The target is the gliding motility lipoprotein GldD from Cytophagales.

Target sequence: MPQKERNVLIVLFATLLISCGGSSDYFPKPKGYNRLDLPAHKYVQLEEKHPYTFEHNVNAIVEPDTFGNAEPHWIILHYKDLMARIQLTYKPLNGDLNKLSKHIDDAYKLAGRHHVKADSQVEKVIELKNGKRAVVIELEGEVPSHFQFYVTDTSKHYLRGAVYLIEPTLNDSLRPLVNYMKDDCMHLLETLKWTE

Starting binder sequence: QRRLVIELPGGEEVEFDLGAQPLEALKEKLREIKPKVPEPLLMYVAIRFRLNYIVEYKREHGRELSEEEIEEIRRELEAVFSEPN

Modelled complex:
Amino acid sequence: MPQKERNVLIVLFATLLISCGGSSDYFPKPKGYNRLDLPAHKYVQLEEKHPYTFEHNVNAIVEPDTFGNAEPHWIILHYKDLMARIQLTYKPLNGDLNKLSKHIDDAYKLAGRHHVKADSQVEKVIELKNGKRAVVIELEGEVPSHFQFYVTDTSKHYLRGAVYLIEPTLNDSLRPLVNYMKDDCMHLLETLKWTE
Amino acid sequence: QRRLVIELPGGEEVEFDLGAQPLEALKEKLREIKPKVPEPLLMYVAIRFRLNYIVEYKREHGRELSEEEIEEIRRELEAVFSEPN
Repeated sequence: MPQKERNVLIVLFATLLISCGGSSDYFPKPKGYNRLDLPAHKYVQLEEKHPYTFEHNVNAIVEPDTFGNAEPHWIILHYKDLMARIQLTYKPLNGDLNKLSKHIDDAYKLAGRHHVKADSQVEKVIELKNGKRAVVIELEGEVPSHFQFYVTDTSKHYLRGAVYLIEPTLNDSLRPLVNYMKDDCMHLLETLKWTE
Repeated sequence: QRRLVIELPGGEEVEFDLGAQPLEALKEKLREIKPKVPEPLLMYVAIRFRLNYIVEYKREHGRELSEEEIEEIRRELEAVFSEPN
């Protein structure tokens, strides 16, 4: 596990707090993000072969994850025009509940780092219309990721997702974008199928 | 504040405060929801309670729990699964 990626996230998180504190207290919301033309939600089936499949936004480019610790089937849904991404992390469980517990622990350690600087964190276990259960984690405040999730069949598959905006400072003007990305994550979850 | 919200069958929600909690309080919360949820969801809540207990213990006491202590906490929480209702 490369420490560099974790350390970079920690530094970005601290930098976000400094930037947002000076900007969000006094200033009207920046016009740029409120002016983003959020396209209608239109979806297509994921065409790449993975142990999972789902529908994703037509405006997202599917890219391999190239961070230094990337494992097989880790991908990024990159929304170039919105300067946003959904980072997907896949782990095979091979029927090993100890692996599942470890991956849940890792997800909460990552969320816990964000929680230290968040105004609030709500973790919700939901039952999807497709019968799967997902954990969604919503964070408010000056954090690098405002929406995270994971879903597992507890025996074979674990998939974690996190929404990231390229702009590290989040304020009220970005709320429509955060909600847009959350809606796409919910659609991804509702159309998710394990293929192996 | 950190919160865990569980959506029960039928849409009712149960909310847990994830602040520092004594282990017996966590066991009581597991007992409360046990008849209301399927066992995999109960297992998830037990895992989440254990992970939160570990984090809050370190924050409160300034030391990490040992692997043996963590395993004992896991066993105590999971023992609720086999109790009579």

Every structure and effect described here comes from a computed prediction of the interface, not from measurement.

What does I6F/Y44F, in the binder's first strand and second helix, do to the starting design?

Result: The variant ranks worse, so the start remains the baseline. Both original residues rest against target V125, and Y44 also touches target V135 and hydrogen-bonds to Y108, E123 and Y150. The variant cannot be placed reliably. Extra bulk at position 6 or the missing hydroxyl at 44 could be responsible.

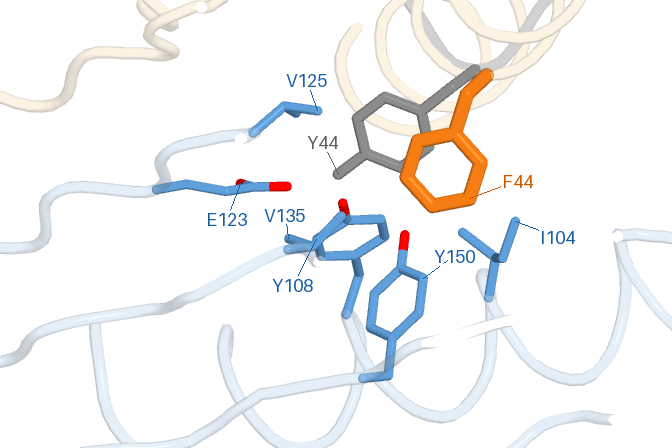
Y44F, with the old side chain in gray, the new one in orange, and target I104, Y108, E123, V125, V135 and Y150 in blue. Throughout, dashed lines are the polar contacts of just the one model drawn; the discussion ignores those that don't recur across predictions.

How does the binder fare with R2P/L41P, in the same strand and helix?

Result: It is a poorer predicted binder. In the baseline, R2 lies against target H115 and L41 against target V125, while the variant has no dependable pose. Proline lacks a backbone NH and restricts the chain, so it may disturb the strand, the helix or both.

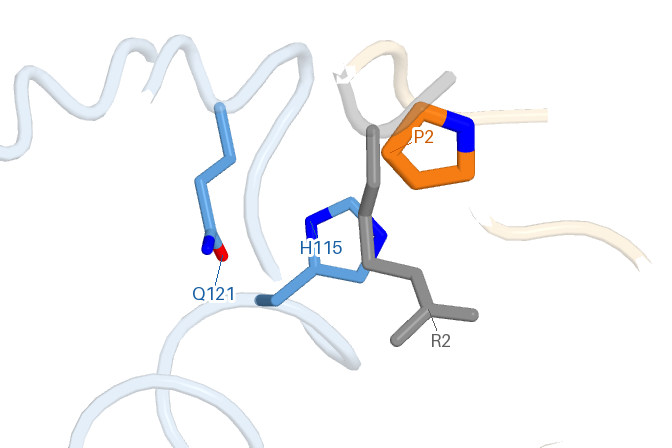
R2P, shown with target H115 and Q121.

What happens with P38D, in the binder loop before the second helix?

Result: This variant comes out ahead in the prediction and becomes the baseline. Proline simply sits against target R133, whereas aspartate forms a salt bridge with it. Pairing a negative side chain with the positive arginine is the likely source of the gain.

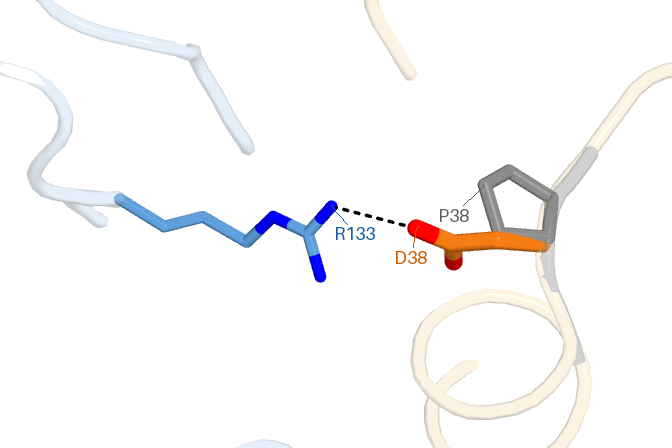
P38D beside target R133.

Does E7F, in the binder's first strand, change the ranking?

Result: It ranks about the same and is not kept. Phenylalanine preserves the backbone hydrogen bond with target V125 and lies against target K124 and I126, but gives up glutamate's hydrogen bond to the backbone of target E127. Target K124 also loses its contact with binder V5 and its salt bridge with binder E13. The gains and losses may cancel.

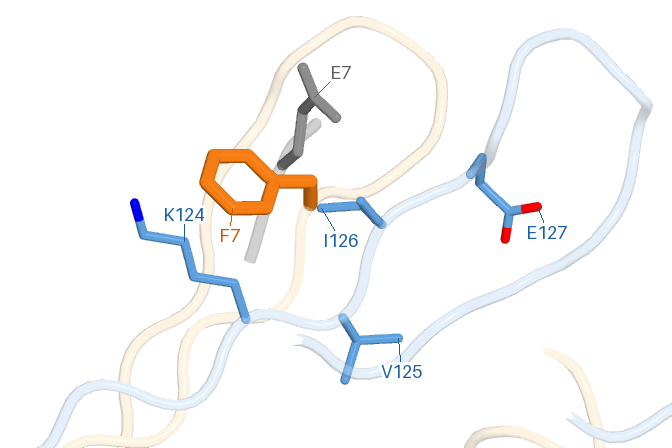
E7F with target K124, V125, I126 and E127.

What is the effect of E13K, a charge reversal in the binder's second strand?

Result: The prediction is essentially unchanged, as is the baseline. The salt bridge from E13 to target K124 disappears, and lysine finds no lasting partner. Binder E7 also loses its hydrogen bond to target E127, which suggests that neither interaction contributes much.

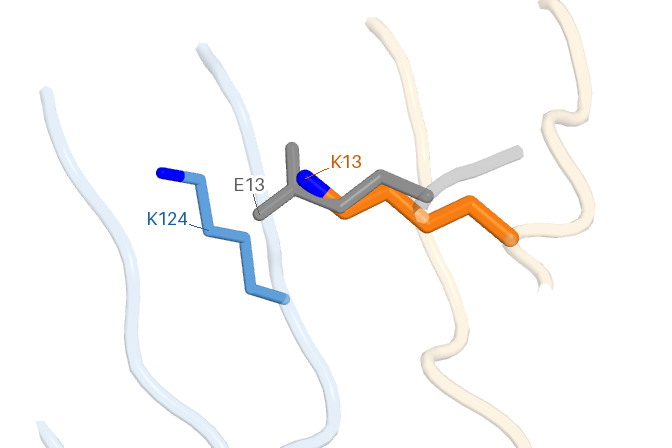
E13K, shown with target K124.

How does R3Y, early in the binder's first strand, compare?

Result: It comes out level with the baseline and is set aside. The binder shifts and its E7 lets go of target E127, yet tyrosine makes the same backbone hydrogen bonds to target Q121 and E123 as arginine. Strand pairing uses main-chain atoms, which probably explains the tolerance for a different side chain.

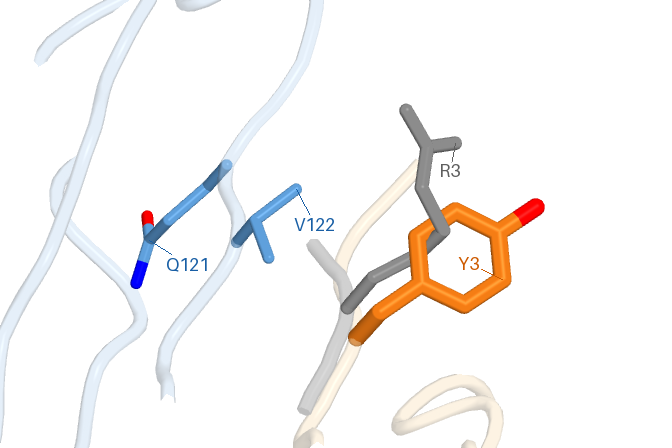
R3Y alongside target Q121 and V122.

What does Y44S do in the binder's second helix?

Result: The mutation is expected to hurt. In this baseline, Y44 hydrogen-bonds to target E123 and leans on target V125, and with serine the binder's placement becomes uncertain. Serine has a hydroxyl too, but is probably too short and polar to cover this largely nonpolar part of the target.

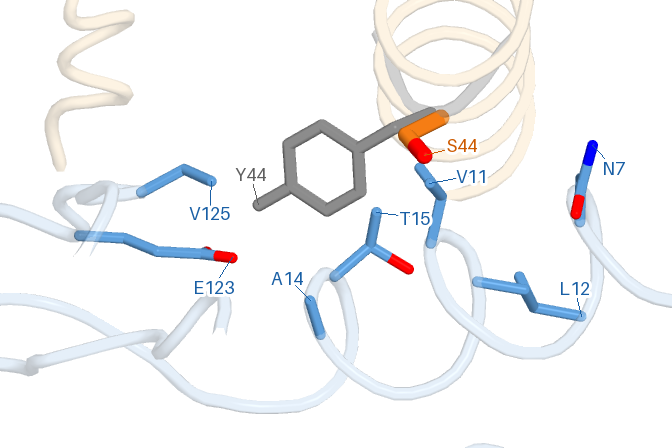
Y44S laid onto the baseline pose, with target residues including V11, L12, E123 and V125.

Where does E13L, in the binder's second strand, land?

Result: There is little predicted difference, and the baseline stands. Leucine makes no persistent target contact in place of the salt bridge to target K124. Elsewhere, binder Y44 gains a hydrogen bond to target Y108, while binder E7 loses its bond to target E127. As with lysine here, the salt bridge appears dispensable.

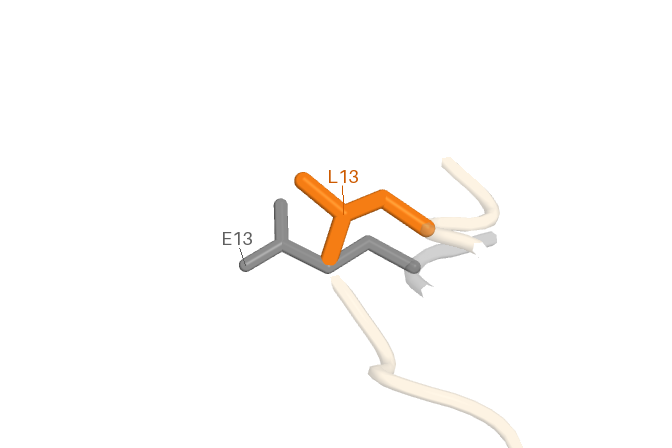
E13L, with no target residue near enough to be drawn.

What follows from Y44K in the binder's second helix?

Result: The variant comes out behind in the prediction. Tyrosine's contacts with target E123 and V125 give way to lysine lying against target R133. The binder moves, and its E13 no longer pairs with target K124. A positive charge may be poorly suited to a spot between an arginine and nonpolar side chains.

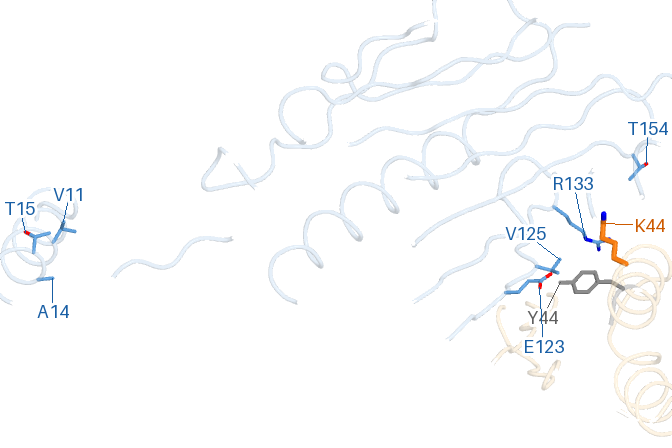
Y44K among target residues including E123, V125, R133 and T154.

How does D38T/I47V, in the binder's loop and second helix, perform?

Result: It ranks worse, and D38 and I47 stay. Threonine cannot reproduce the salt bridge from D38 to target R133, while I47 has no consistent target contact in this baseline. Losing the charge is a plausible cause, given P38D, but the variant's pose is unreliable and valine's weaker preference for helices could also matter.

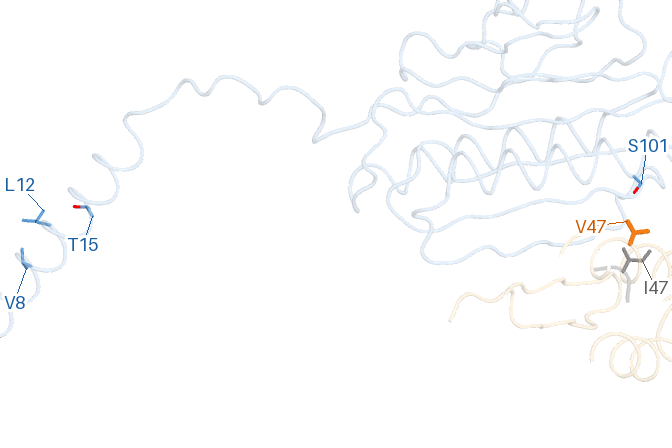
I47V with target V8, L12, T15 and S101.

What comes of I6K/E78R, in the binder's first strand and third helix?

Result: The pair makes a poorer predicted binder. In the baseline, I6 meets target V125, and E78 has no regular partner on the target. No trustworthy pose emerges for the variant. Putting a charge into the nonpolar contact at position 6 may be costly, though the charge reversal at 78 cannot be excluded.

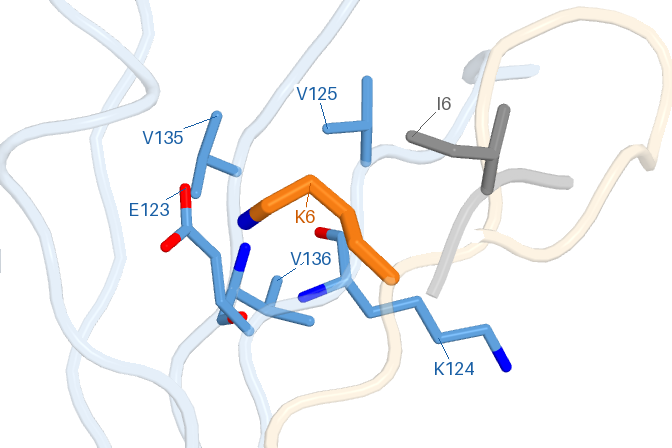
I6K laid onto the baseline pose, near target E123, K124, V125, V135 and V136.

Does V55L, further along the binder's second helix, matter?

Result: The mutation is expected to be neutral and is not carried forward. Neither valine nor leucine keeps in contact with the target, which fits the outcome. Binder Y44 picks up a hydrogen bond to target Y108 without evident benefit.

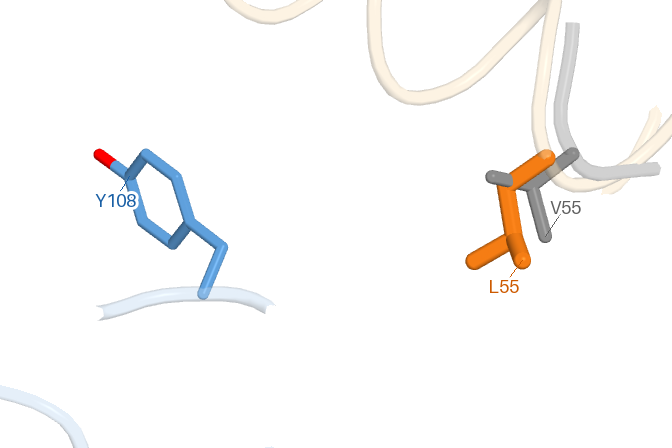
V55L, shown with target Y108.

How does the binder respond to R3N/E7I, both in its first strand?

Result: It ranks roughly even with the baseline, which is retained. Position 3 loses its backbone hydrogen bonds to target Q121 and E123, and asparagine only grazes Q121. Isoleucine keeps the backbone pairing with target V125 but not the bond to target E127. As the pose shifts, binder Q1 and E13 lose their bonds to target Q121 and K124 respectively, and binder Y44 gains one to target Y108. The contacts do not explain why these losses cost so little.

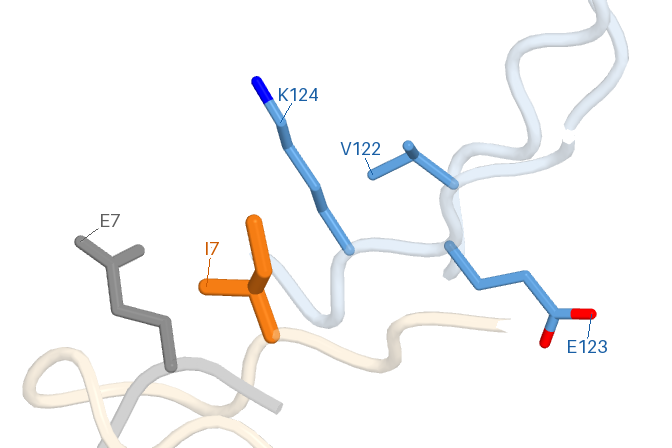
E7I with target V122, E123 and K124.

What happens with Y44L in the binder's second helix?

Result: The variant is a far better predicted binder and becomes the baseline, now carrying P38D/Y44L. Tyrosine's hydrogen bond to target E123 and contact with target V125 are gone. The binder settles into a different pose, where leucine only brushes target I104, R133 and T152.

Such light contacts do not account for so large a gain. One inference is that a medium-sized nonpolar side chain lets the helix seat better than the bulky tyrosine does. That would fit the poorer rankings of small, polar serine and charged lysine. Phenylalanine keeps the bulky ring and also fits, although it appears only together with I6F.

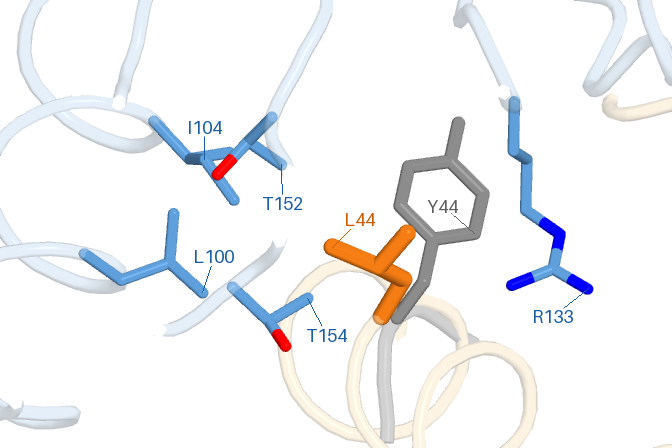
Y44L in the new pose, with target L100, I104, R133, T152 and T154.

What is the effect of L41V/R50H, both in the binder's second helix?

Result: The pair is expected to help, and both mutations join the baseline. L41 touches target V125 and R133, while the smaller valine keeps only R133. Histidine gives up the hydrogen bond from R50 to target S101 and holds no contact of its own.

Elsewhere, binder E7, L18 and M43 gain contacts with target I126, E123 and T154 respectively. Binder I6 leaves target V125, and binder E7 loses its bond to target E127. The benefit may come from this wider repacking, and cannot be assigned to either mutation alone.

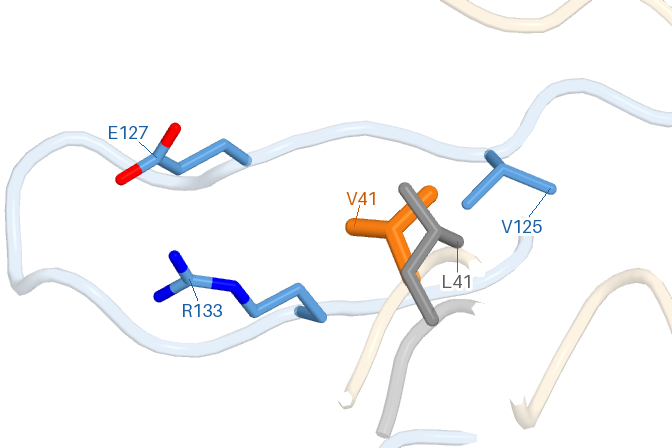
L41V near target V125, E127 and R133.

How does R2I/I47N, in the binder's first strand and second helix, compare?

Result: It falls behind in the prediction and is dropped. Isoleucine at position 2 keeps arginine's contact with target Q121 and adds target E123. I47, which in this baseline nestles against L100, S101 and I104 on the target's helix, becomes an asparagine with no sustained contact.

Binder M43 also parts from target L97 and T154, and binder L18 from target E123. In exchange, binder I6 and L44 meet target V125, and binder E7 regains its bond to target E127. Loss of nonpolar packing between the helices is the likeliest cause, though neither mutation is tested alone.

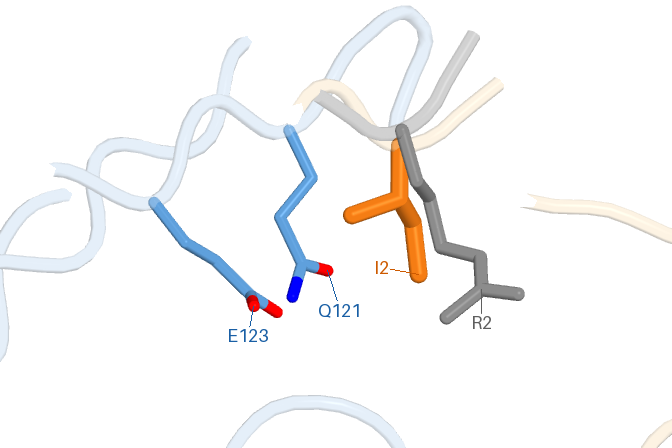
R2I beside target Q121 and E123.

The best design overall carries P38D/L41V/Y44L/R50H. It ranks far better than the start, and its interface is predicted with confidence.

Final binder sequence: QRRLVIELPGGEEVEFDLGAQPLEALKEKLREIKPKVDEPVLMLVAIRFHLNYIVEYKREHGRELSEEEIEEIRRELEAVFSEPN

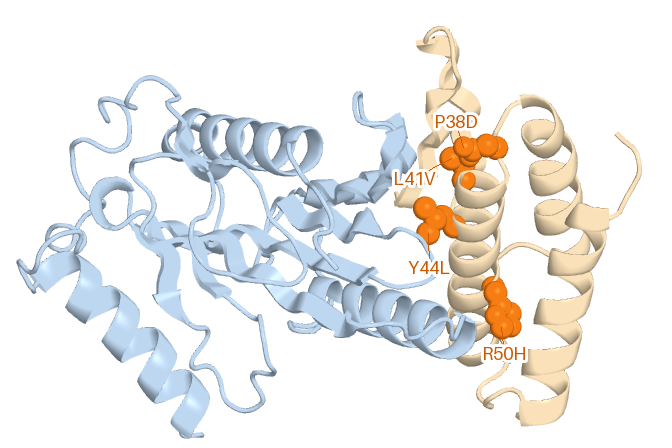
The final complex, with the target in pale blue, the binder in pale orange, and the side chains that differ from the start as orange spheres.

For this target, the predictions favor a binder that pairs a strand with target Q121, E123 and V125, here through the backbone of binder positions 1, 3, 5 and 7. The side chains at 3 and 7 can vary, as can binder position 13, whose salt bridge to target K124 appears optional. Charge seems to count for more at binder position 38, where aspartate is favored opposite target R133.

Along the binder's second helix, the predictions mostly favor moderately sized nonpolar side chains, above all leucine at 44. In the final model, binder M43, I47 and L51 cover the target helix from L97 to D105, binder V41 rests on target R133, and binder R48 touches target Y108 and forms a salt bridge with target E123. Binder V41 and H50 are supported only as a pair.

The predictions disfavor serine and lysine at binder position 44, and place tyrosine well below leucine despite its hydrogen bonding. Less certainly, because the evidence comes from paired mutations, they also argue against proline in the binder's contacting strand or helix, an aromatic or charged residue at 6, and a polar residue at 47.